# Editing a minibinder against a CFA20 domain

A tryptophan, with its broad double ring, sits on one strand of our target, a CFA20 domain-containing protein. Here we follow edits to a 63-residue minibinder against that protein.

Target sequence: MFKNTFQSGFLSVLYSIGSKPLQIWDKKVRNGHIKRITDNDIQSLVLEICGTNVSTTYITCPADPQKTLGIKLPFLVMIIKNMKKYFSFEVQVLDDKNVRRRFRASNYQSTTRVKPFICTMPMRLDDGWNQIQFNLADFTRRAYGTNYIETLKIAVSNANH

Starting binder: MSRSSLRYFVFILFFPSPSDQRRVLRHLDRLIRRAERRGESAARFRFLRRHIARAIRRLARSR

Predicted complex (target, then binder):
């Protein structure tokens, strides 16, 4: 997506103001919707995910669960608007020991937990627009003592699993 | 009256170092100037530029 808008060395997996922002994503939506709307704060299109009461809504990438992304860029920036909902982000990486490691960040968790195949960590969100920066190579090194190779899968959720 | 909504705008996966983000800033500046010359909105590019610039500052601070 950014290669059509930004001819740099970076890759966009979600670009809410692009023509098909969820093209490589699978969606799970219950009693709600996902649509593009103009946000007053930035005067530009955003993805609105609107759920009802306790609905679980999430998106996962790649859309085909048998595929992997193969992204070798370890630095990830996310831009999200917090509406006082539970939010979770998960990325699965491959390390240089050929192990798949999951990093899950959420705003409903207070401590970091490291297990052999998943590391869960808190993510603080202010009200309104937030930018979240992940250095996946740094996370892999700190949590497991191994080196990042590539990103395999991404999941974004606005509710607890 | 709206009961609740979650809105977010998510993405950008950068090439392997913080210095590569500066290339993104330069590229965005070119896109902003081009849009302004054409009389088109540059709002999406300015929004991204602000957040990438903030990200660069946060990485410098996190050492």
């Amino acid at each position: 997506m950014f290669k059509n808008t930004f001819q740099s060395g970076f890759l966009s997996v979600l670009y809410s103001i692009g023509s098909k922002p969820l093209q490589i994503w699978d969606k799970k939506v219950r009693n709600g919707h996902i649509k593009r709307i103009t946000d007053n704060d930035i005067q530009s299109l955003v993805l609105e995910i609107c759920g009802t009461n306790v609905s679980t809504t999430y998106i996962t990438c790649p859309a085909d669960p048998q595929k992997t992304l193969g992204i070798k860029l370890p630095f990830l920036v996310m831009i999200i608007k917090n509406m006082k909902k539970y939010f979770s982000f998960e990325v699965q990486v491959l390390d240089d020991k050929n192990v798949r490691r999951r990093f899950r960040a959420s705003n409903y968790q207070s401590t970091t937990r490291v297990k052999p195949f998943i590391c869960t960590m808190p993510m603080r969100l202010d009200d309104g627009w937030n930018q979240i920066q992940f250095n996946l190579a740094d996370f892999t090194r700190r949590a497991y003592g191994t080196n990042y190779i590539e990103t395999l899968k991404i999941a974004v959720s606005n509710a607890n699993h | 009256m709206s009961r609740s909504s979650l809105r977010y705008f998510v993405f950008i996966l950068f090439f392997p170092s913080p210095s590569d983000q500066r290339r993104v800033l330069r590229h965005l500046d070119r896109l902003i100037r081009r849009a302004e010359r054409r009389g088109e909105s540059a709002a999406r590019f300015r929004f991204l530029r602000r957040h990438i610039a903030r990200a660069i500052r946060r990485l410098a601070r996190s050492r």

Every structure and change in binding here is predicted, not measured. Each variant is compared with the reference, the best design so far, and its edits are kept only if it improves on it. In each contact, the binder residue comes first and its target partners follow.

## 1. V10A+H27R+R58A

Q: The starting binder has no reliable pose, so contacts are unknown for Val10 in its main strand and His27 and Arg58 in its helices. Does predicted binding get worse or better?

A: Most likely neither. The pose remains uncertain.

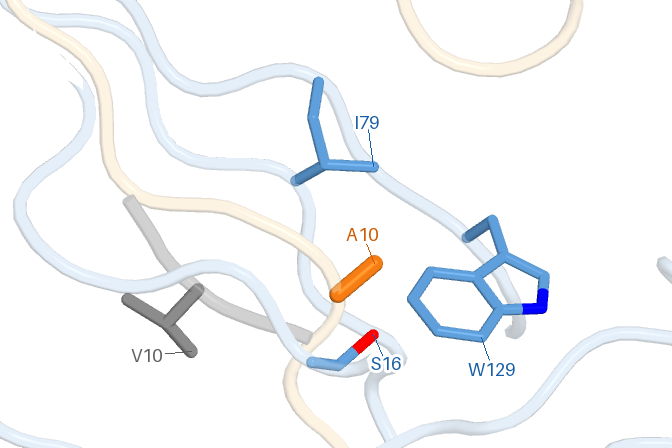
V10A near target Ser16, Ile79 and Trp129, with the old side chain gray (overlaid on the new pose), the new one orange and target residues blue. Dashes in these pictures mark polar contacts in a single prediction; only those that persist from model to model count as bonds in the text.

## 2. F9L+H51Q

Q: Binder Phe9 (strand) and His51 (second helix) also lack known partners. Does this variant bind more or less avidly?

A: Apparently neither. Predicted binding looks unchanged, with no trustworthy contacts to interpret.

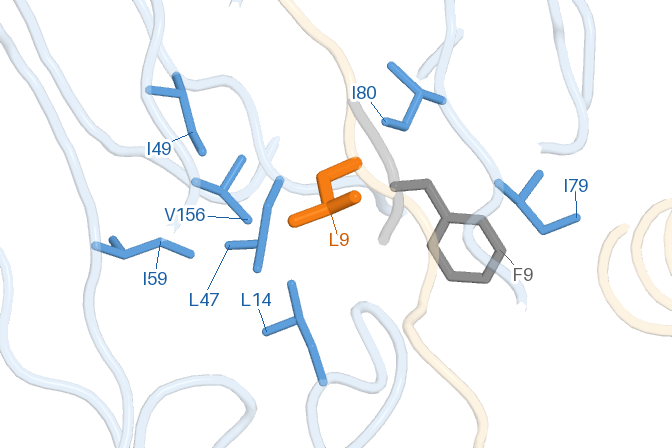
F9L near target Leu14, Ile80 and Val156.

## 3. R7P+Y8L

Q: Binder Arg7 and Tyr8, likewise unplaced, sit where a loop enters the strand. Is affinity lost or gained?

A: It is gained, by prediction, and this becomes the reference. Pro7 rests on Ile80 and Phe87. Leu8 touches Val46, Glu48, Met83 and Trp129 and pairs backbones with Lys81. Rigid proline and greasy leucine may together align the strand.

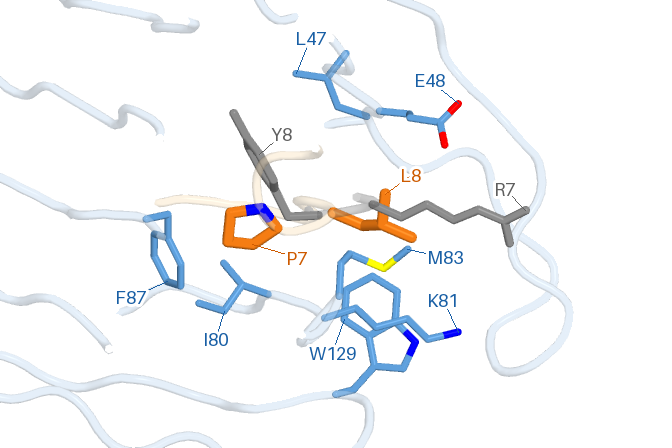
R7P+Y8L near target Ile80, Lys81 and Phe87.

## 4. P18E+V24Y+A43R

Q: In the binder's helices, Pro18 touches Phe75, Val24 touches Phe10, and Ala43 grazes Ile42 and Gln43. What happens to the bound state?

A: The modelled complex is stabilised, and these edits are kept. Arg43 hydrogen-bonds to the Asp41 backbone, Tyr24 keeps Phe10, and Glu18 only brushes Phe75. Ser5 now pairs backbones with Ile49. Arginine's reach toward an acidic loop may help, though no edit is isolated.

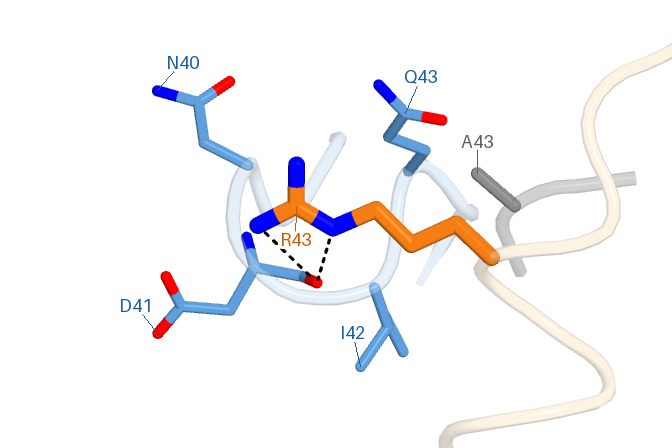
A43R near target Asp41, Ile42 and Gln43.

## 5. F9P+P16E+S41N

Q: Phe9 nestles against Leu14, Ile80 and Val156 and pairs backbones with Leu47. In loops, Pro16 touches Gly9 and Leu73, and Ser41 grazes Gln43. How does this variant compare?

A: It is predicted to bind more weakly. Pro9 gives up Phe9's packing and backbone bond, probably outweighing Glu16's new hydrogen bonding to Gly9. Proline lacks the backbone NH used in strand pairing.

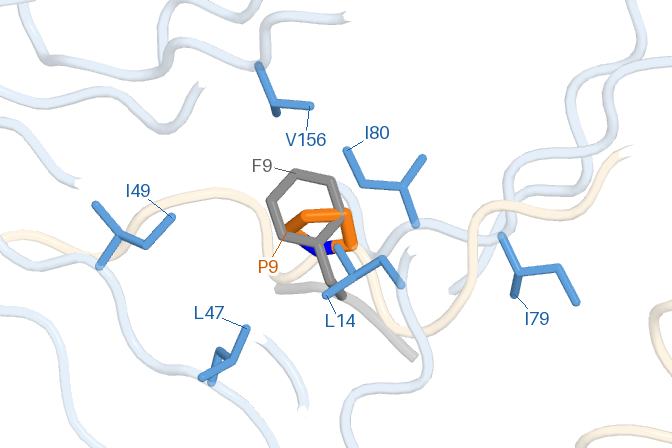
F9P near target Leu14, Leu47 and Val156.

## 6. P16E+S19A+R54K

Q: Pro16 lies against Gly9 and Leu73. In the helices, Ser19 has no steady partner and Arg54 touches Gln131. Does predicted binding get worse or better?

A: Worse, most likely. Local packing survives and Glu16 bonds to Gly9, so these contacts explain little. Losing proline's stiffness may matter.

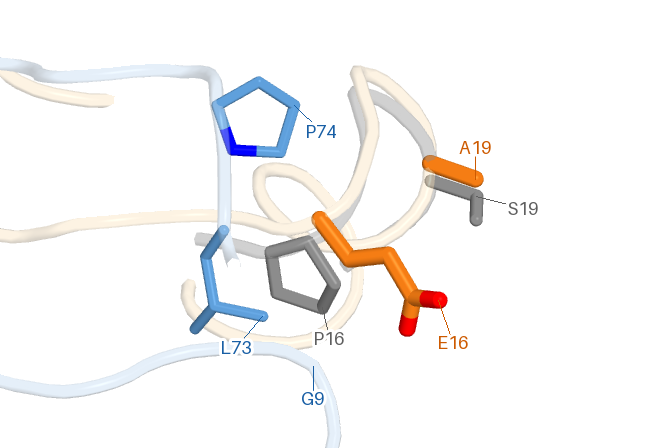
P16E+S19A with target Gly9, Leu73 and Pro74.

## 7. Q21M+R54K+L59F

Q: From the helices, Gln21 hydrogen-bonds to Gln133, Arg54 touches Gln131, and Leu59 meets Phe75 and Gln133. Does this variant bind more or less avidly?

A: Far more avidly, by prediction, making it the reference. Met21 reaches Val77, Lys54 keeps Gln131, and Phe59 spreads across Phe75, Val77, Gln133, Phe134 and Asn135. Fuller cover of this partly hydrophobic face probably helps.

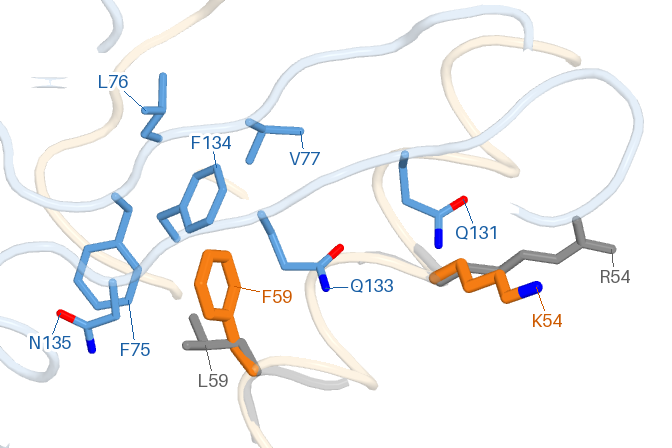
L59F+R54K near target Phe75, Val77 and Gln131.

## 8. R43N+A55N

Q: On the second helix, Arg43 bonds to Asp41, and Ala55 sits against Val77 and Gln133. Is affinity lost or gained?

A: Much predicted affinity is lost. Asn43 no longer reaches Asp41, and Asn55 shifts to Gln131. Asparagine may be too short at one position and too bulky or polar at the other.

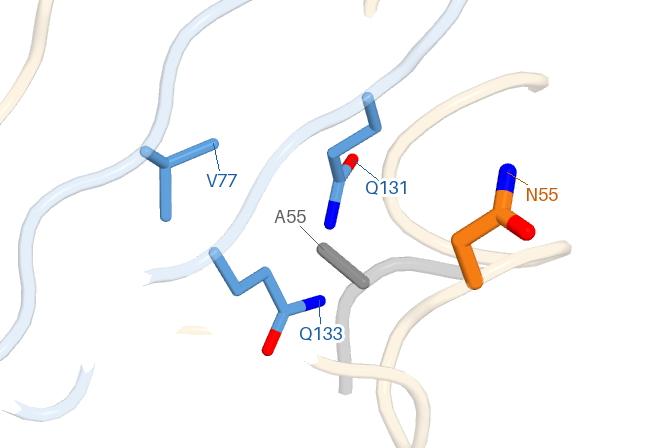
A55N near target Val77, Gln131 and Gln133.

## 9. V10I+R58D+R63Q

Q: Val10 pairs backbones with Ser16 and Ile79 and touches Trp129. Arg58 meets Gln133, and terminal Arg63 grazes Arg142. How is the bound state affected?

A: The modelled complex is destabilised. Ile10 adds Ile42 and Asp58 hydrogen-bonds to Gln131 and Gln133, but Phe11 loses Val77 and Met78. Extra bulk may nudge the strand.

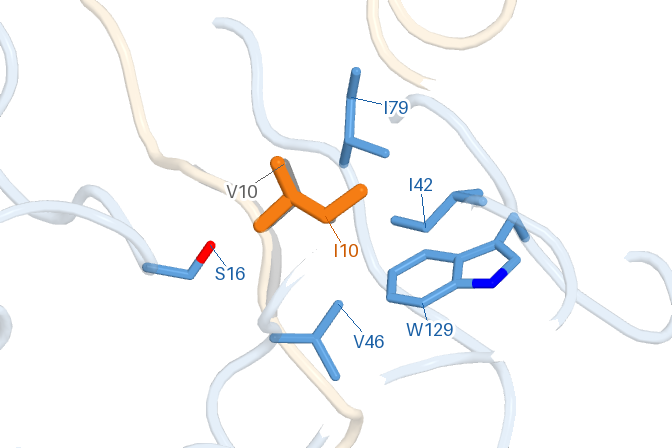
V10I near target Ile42, Ile79 and Trp129.

## 10. P7E+Y24I+F59Q

Q: Pro7 rests on Ile80 and Phe87, Tyr24 on Phe10, and Phe59 on the patch around Val77. How does this variant compare?

A: It is expected to bind far more weakly. Ile24 keeps Phe10, but Glu7 makes only glancing contacts and Gln59 retains just Phe75. Polar side chains seem poorly suited to these greasy surfaces.

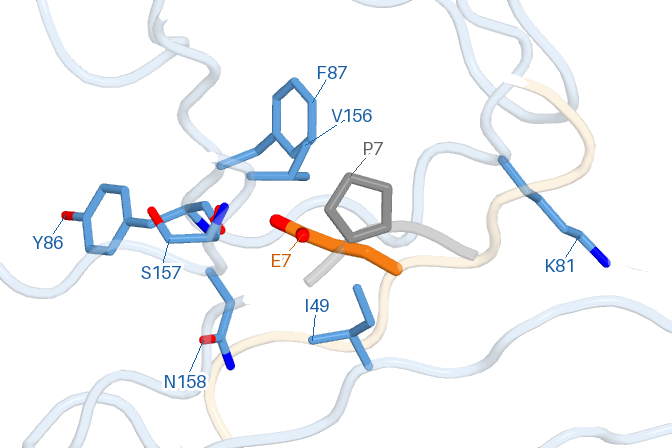
P7E near target Lys81 and Phe87.

## 11. P7E+F11E+F59E

Q: Pro7 touches Ile80 and Phe87, strand residue Phe11 covers Tyr15, Val77, Met78 and Ile79, and Phe59 lies over the Val77 patch. Does predicted binding get worse or better?

A: Much worse, most likely. Glu7 loses Ile80. Glu11 keeps its backbone bond but lies only against Tyr15. Glu59 bonds to Asn135 yet loses Val77. Burying charges here is probably costly.

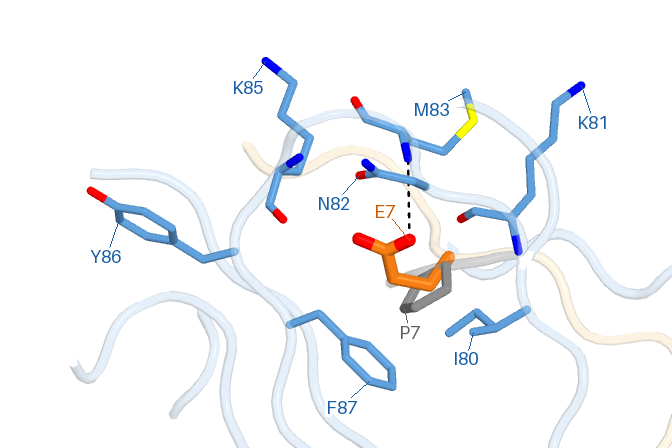
P7E near target Ile80, Met83 and Phe87.

## 12. R23Q+A55L+R58N

Q: In the helices, Arg23 grazes Ser8, Ala55 meets Val77 and Gln133, and Arg58 touches Gln133. Does this variant bind more or less avidly?

A: Far less avidly, by prediction. Gln23 and Asn58 have no steady partners, Leu55 trades Gln133 for Gln131, and Met21 leaves Val77. Both larger replacements for Ala55 accompany large losses, hinting at tight space.

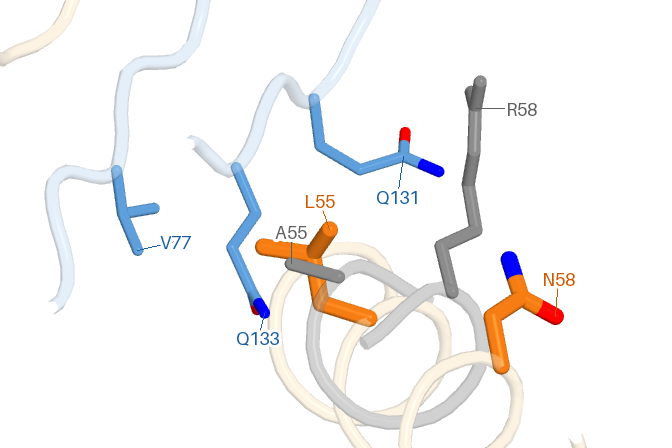
A55L+R58N near target Val77, Gln131 and Gln133.

## 13. F9Y+I12V+F14D

Q: Along the strand, Phe9 fills a pocket including Leu14, Ile49 and Ile59. Ile12's partners include Trp25, and Phe14's include Val13, Leu76 and Ile154. Is affinity lost or gained?

A: Predicted affinity falls sharply. Tyr9 only skims the target, Val12 loses Trp25, and Asp14's packing shrinks to Ile71 and Leu73. These hydrophobic pockets probably disfavor hydroxyls and charges.

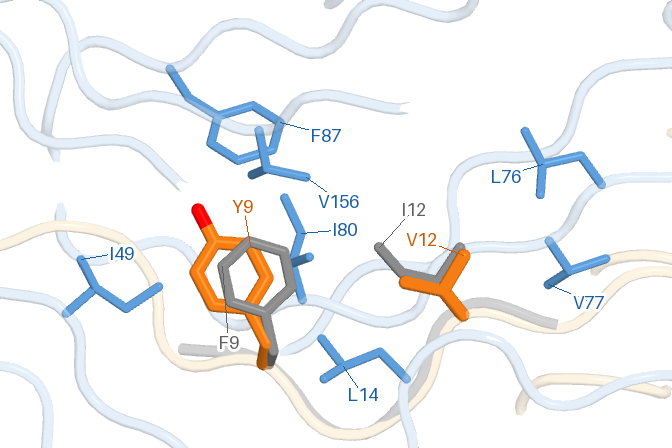
F9Y+I12V near target Leu14, Ile49 and Ile80.

## 14. F9L+F14W+R44E

Q: Phe9 and Phe14 occupy those pockets, while second-helix Arg44 touches Ser44. What happens to the bound state?

A: The computed complex is strongly destabilised. Trp14 keeps Phe14's partners and hydrogen-bonds to Thr151, but Leu9 loses Ile49 and Ile59, and Glu44 moves to Ile17. Leucine may underfill its pocket, a cost perhaps hidden in variant 2 by the lack of a settled pose.

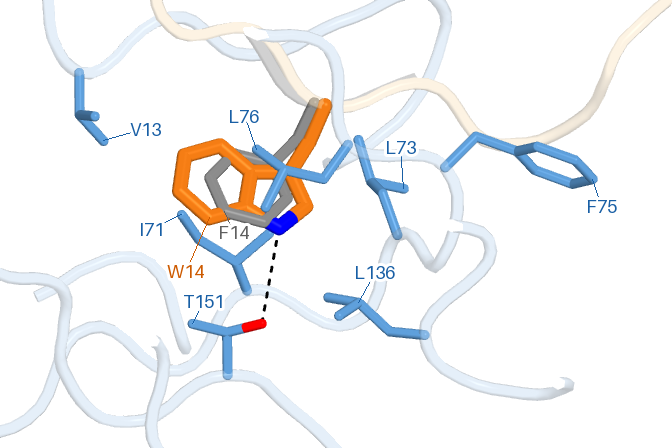
F14W near target Val13, Leu76 and Thr151.

## 15. R3L+V10L+R44N

Q: First-strand Arg3 brushes Cys50, Val10 touches Ile79 and Trp129, and Arg44 meets Ser44. How does this variant compare?

A: Its modelled binding is much weaker. Leu3 settles on Cys50, Leu10 adds Ile42, and Asn44 bonds to Ser44. Leu10 loses some hydrogen bonding to Ser16, and Ser5 unpairs from Ile49. Crowding is possible, but the contacts hardly explain so large a drop.

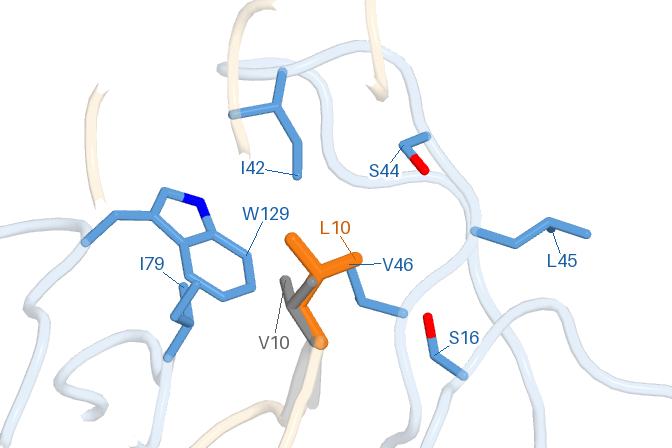
V10L near target Ser16, Ile42 and Trp129.

## 16. F15M+S17L+H51N

Q: Strand residue Phe15 touches Phe10 and Val77, and loop residue Ser17 grazes Phe75. His51 meets Ile79 and Trp129 and hydrogen-bonds to Gln131. Does predicted binding get worse or better?

A: Far worse, most likely. Met15 keeps Phe15's partners, Leu17 has no steady contact, and Asn51 retains only Ile79. Histidine's combination of ring and hydrogen bond may be missed.

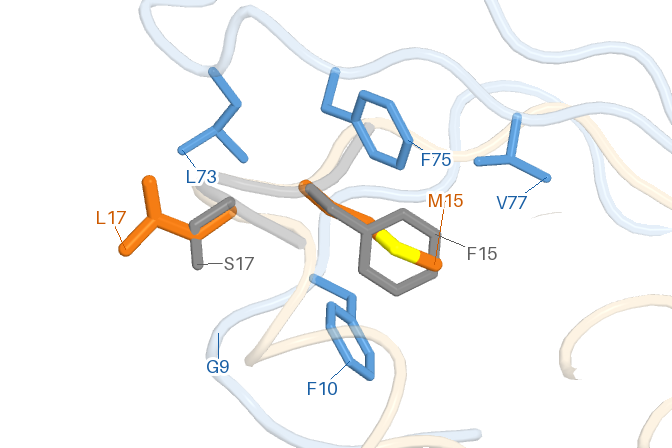
F15M+S17L near target Phe10, Phe75 and Val77.

## 17. F9I+R23Y+S62W

Q: Phe9 fills its pocket, Arg23 grazes Ser8, and Ser62, in the tail, brushes Arg142. Does this variant bind more or less avidly?

A: Less avidly, the prediction suggests. Trp62 engages Asp138, Phe139 and Arg142, but Tyr23 finds no steady partner, and Ile9 loses Ile49, Ile59 and the Leu47 backbone bond. The tail's gains apparently cannot repay those losses.

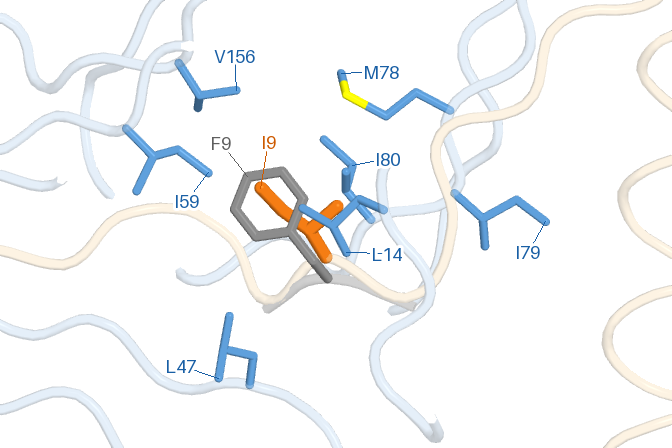
F9I near target Leu14, Leu47 and Ile59.

## 18. L8R+S62R

Q: Leu8 lies across Ile37, Val46, Glu48, Lys81 and Met83, while Ser62 brushes Arg142. Is affinity lost or gained?

A: Neither is predicted, so the reference stands. Arg8 keeps those partners and forms a salt bridge with Glu48, as Arg62 does with Asp138. Repulsion from target Lys81 and Arg142 may cancel the benefit.

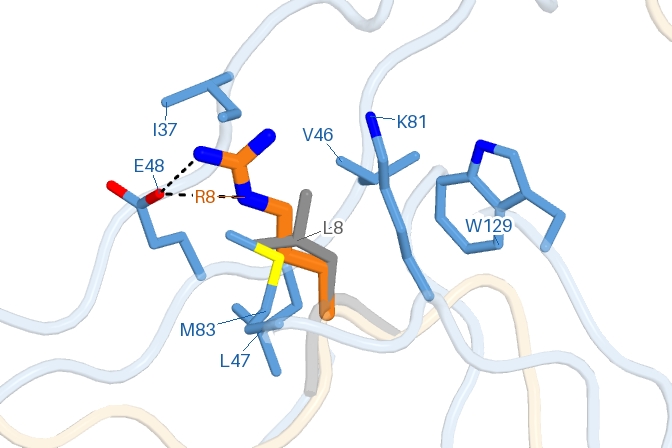
L8R near target Glu48, Lys81 and Met83.

## What this target wants

The best design is variant 7, predicted to bind far better than the start. It carries R7P+Y8L+P18E+Q21M+V24Y+A43R+R54K+L59F.

Final binder: MSRSSLPLFVFILFFPSESDMRRYLRHLDRLIRRAERRGESARRFRFLRRHIAKAIRRFARSR

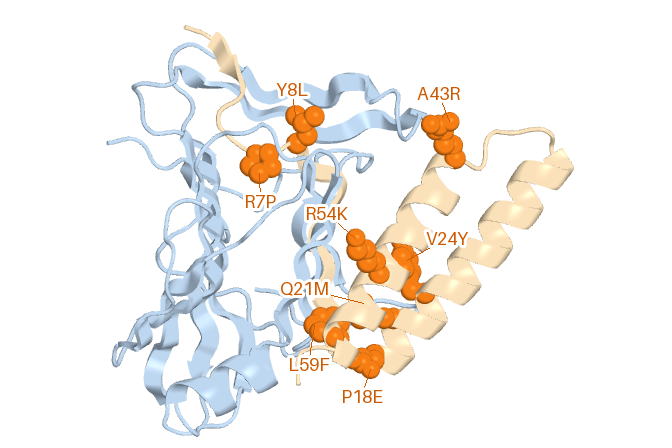
The final complex, with the target pale blue, the binder pale orange and side chains that differ from the start as orange spheres.

The predictions favor a hydrophobic binder strand, entered through Pro7, that pairs backbones with target strands on both sides. Its preferred side chains are phenylalanine at 9, 11 and 14, compact valine at 10 and isoleucine at 12. Position 8 tolerates leucine or arginine.

In the binder's helices, they favor Met21, small Ala55 and aromatic Phe59 around target Val77, His51 beside target Trp129, and long Arg43 reaching target Asp41.

Since edits come in groups, each preference is an inference. The predictions argue against proline at binder position 9, polar groups in hydrophobic pockets, extra bulk at 10 or 55, and trading strand packing for peripheral contacts.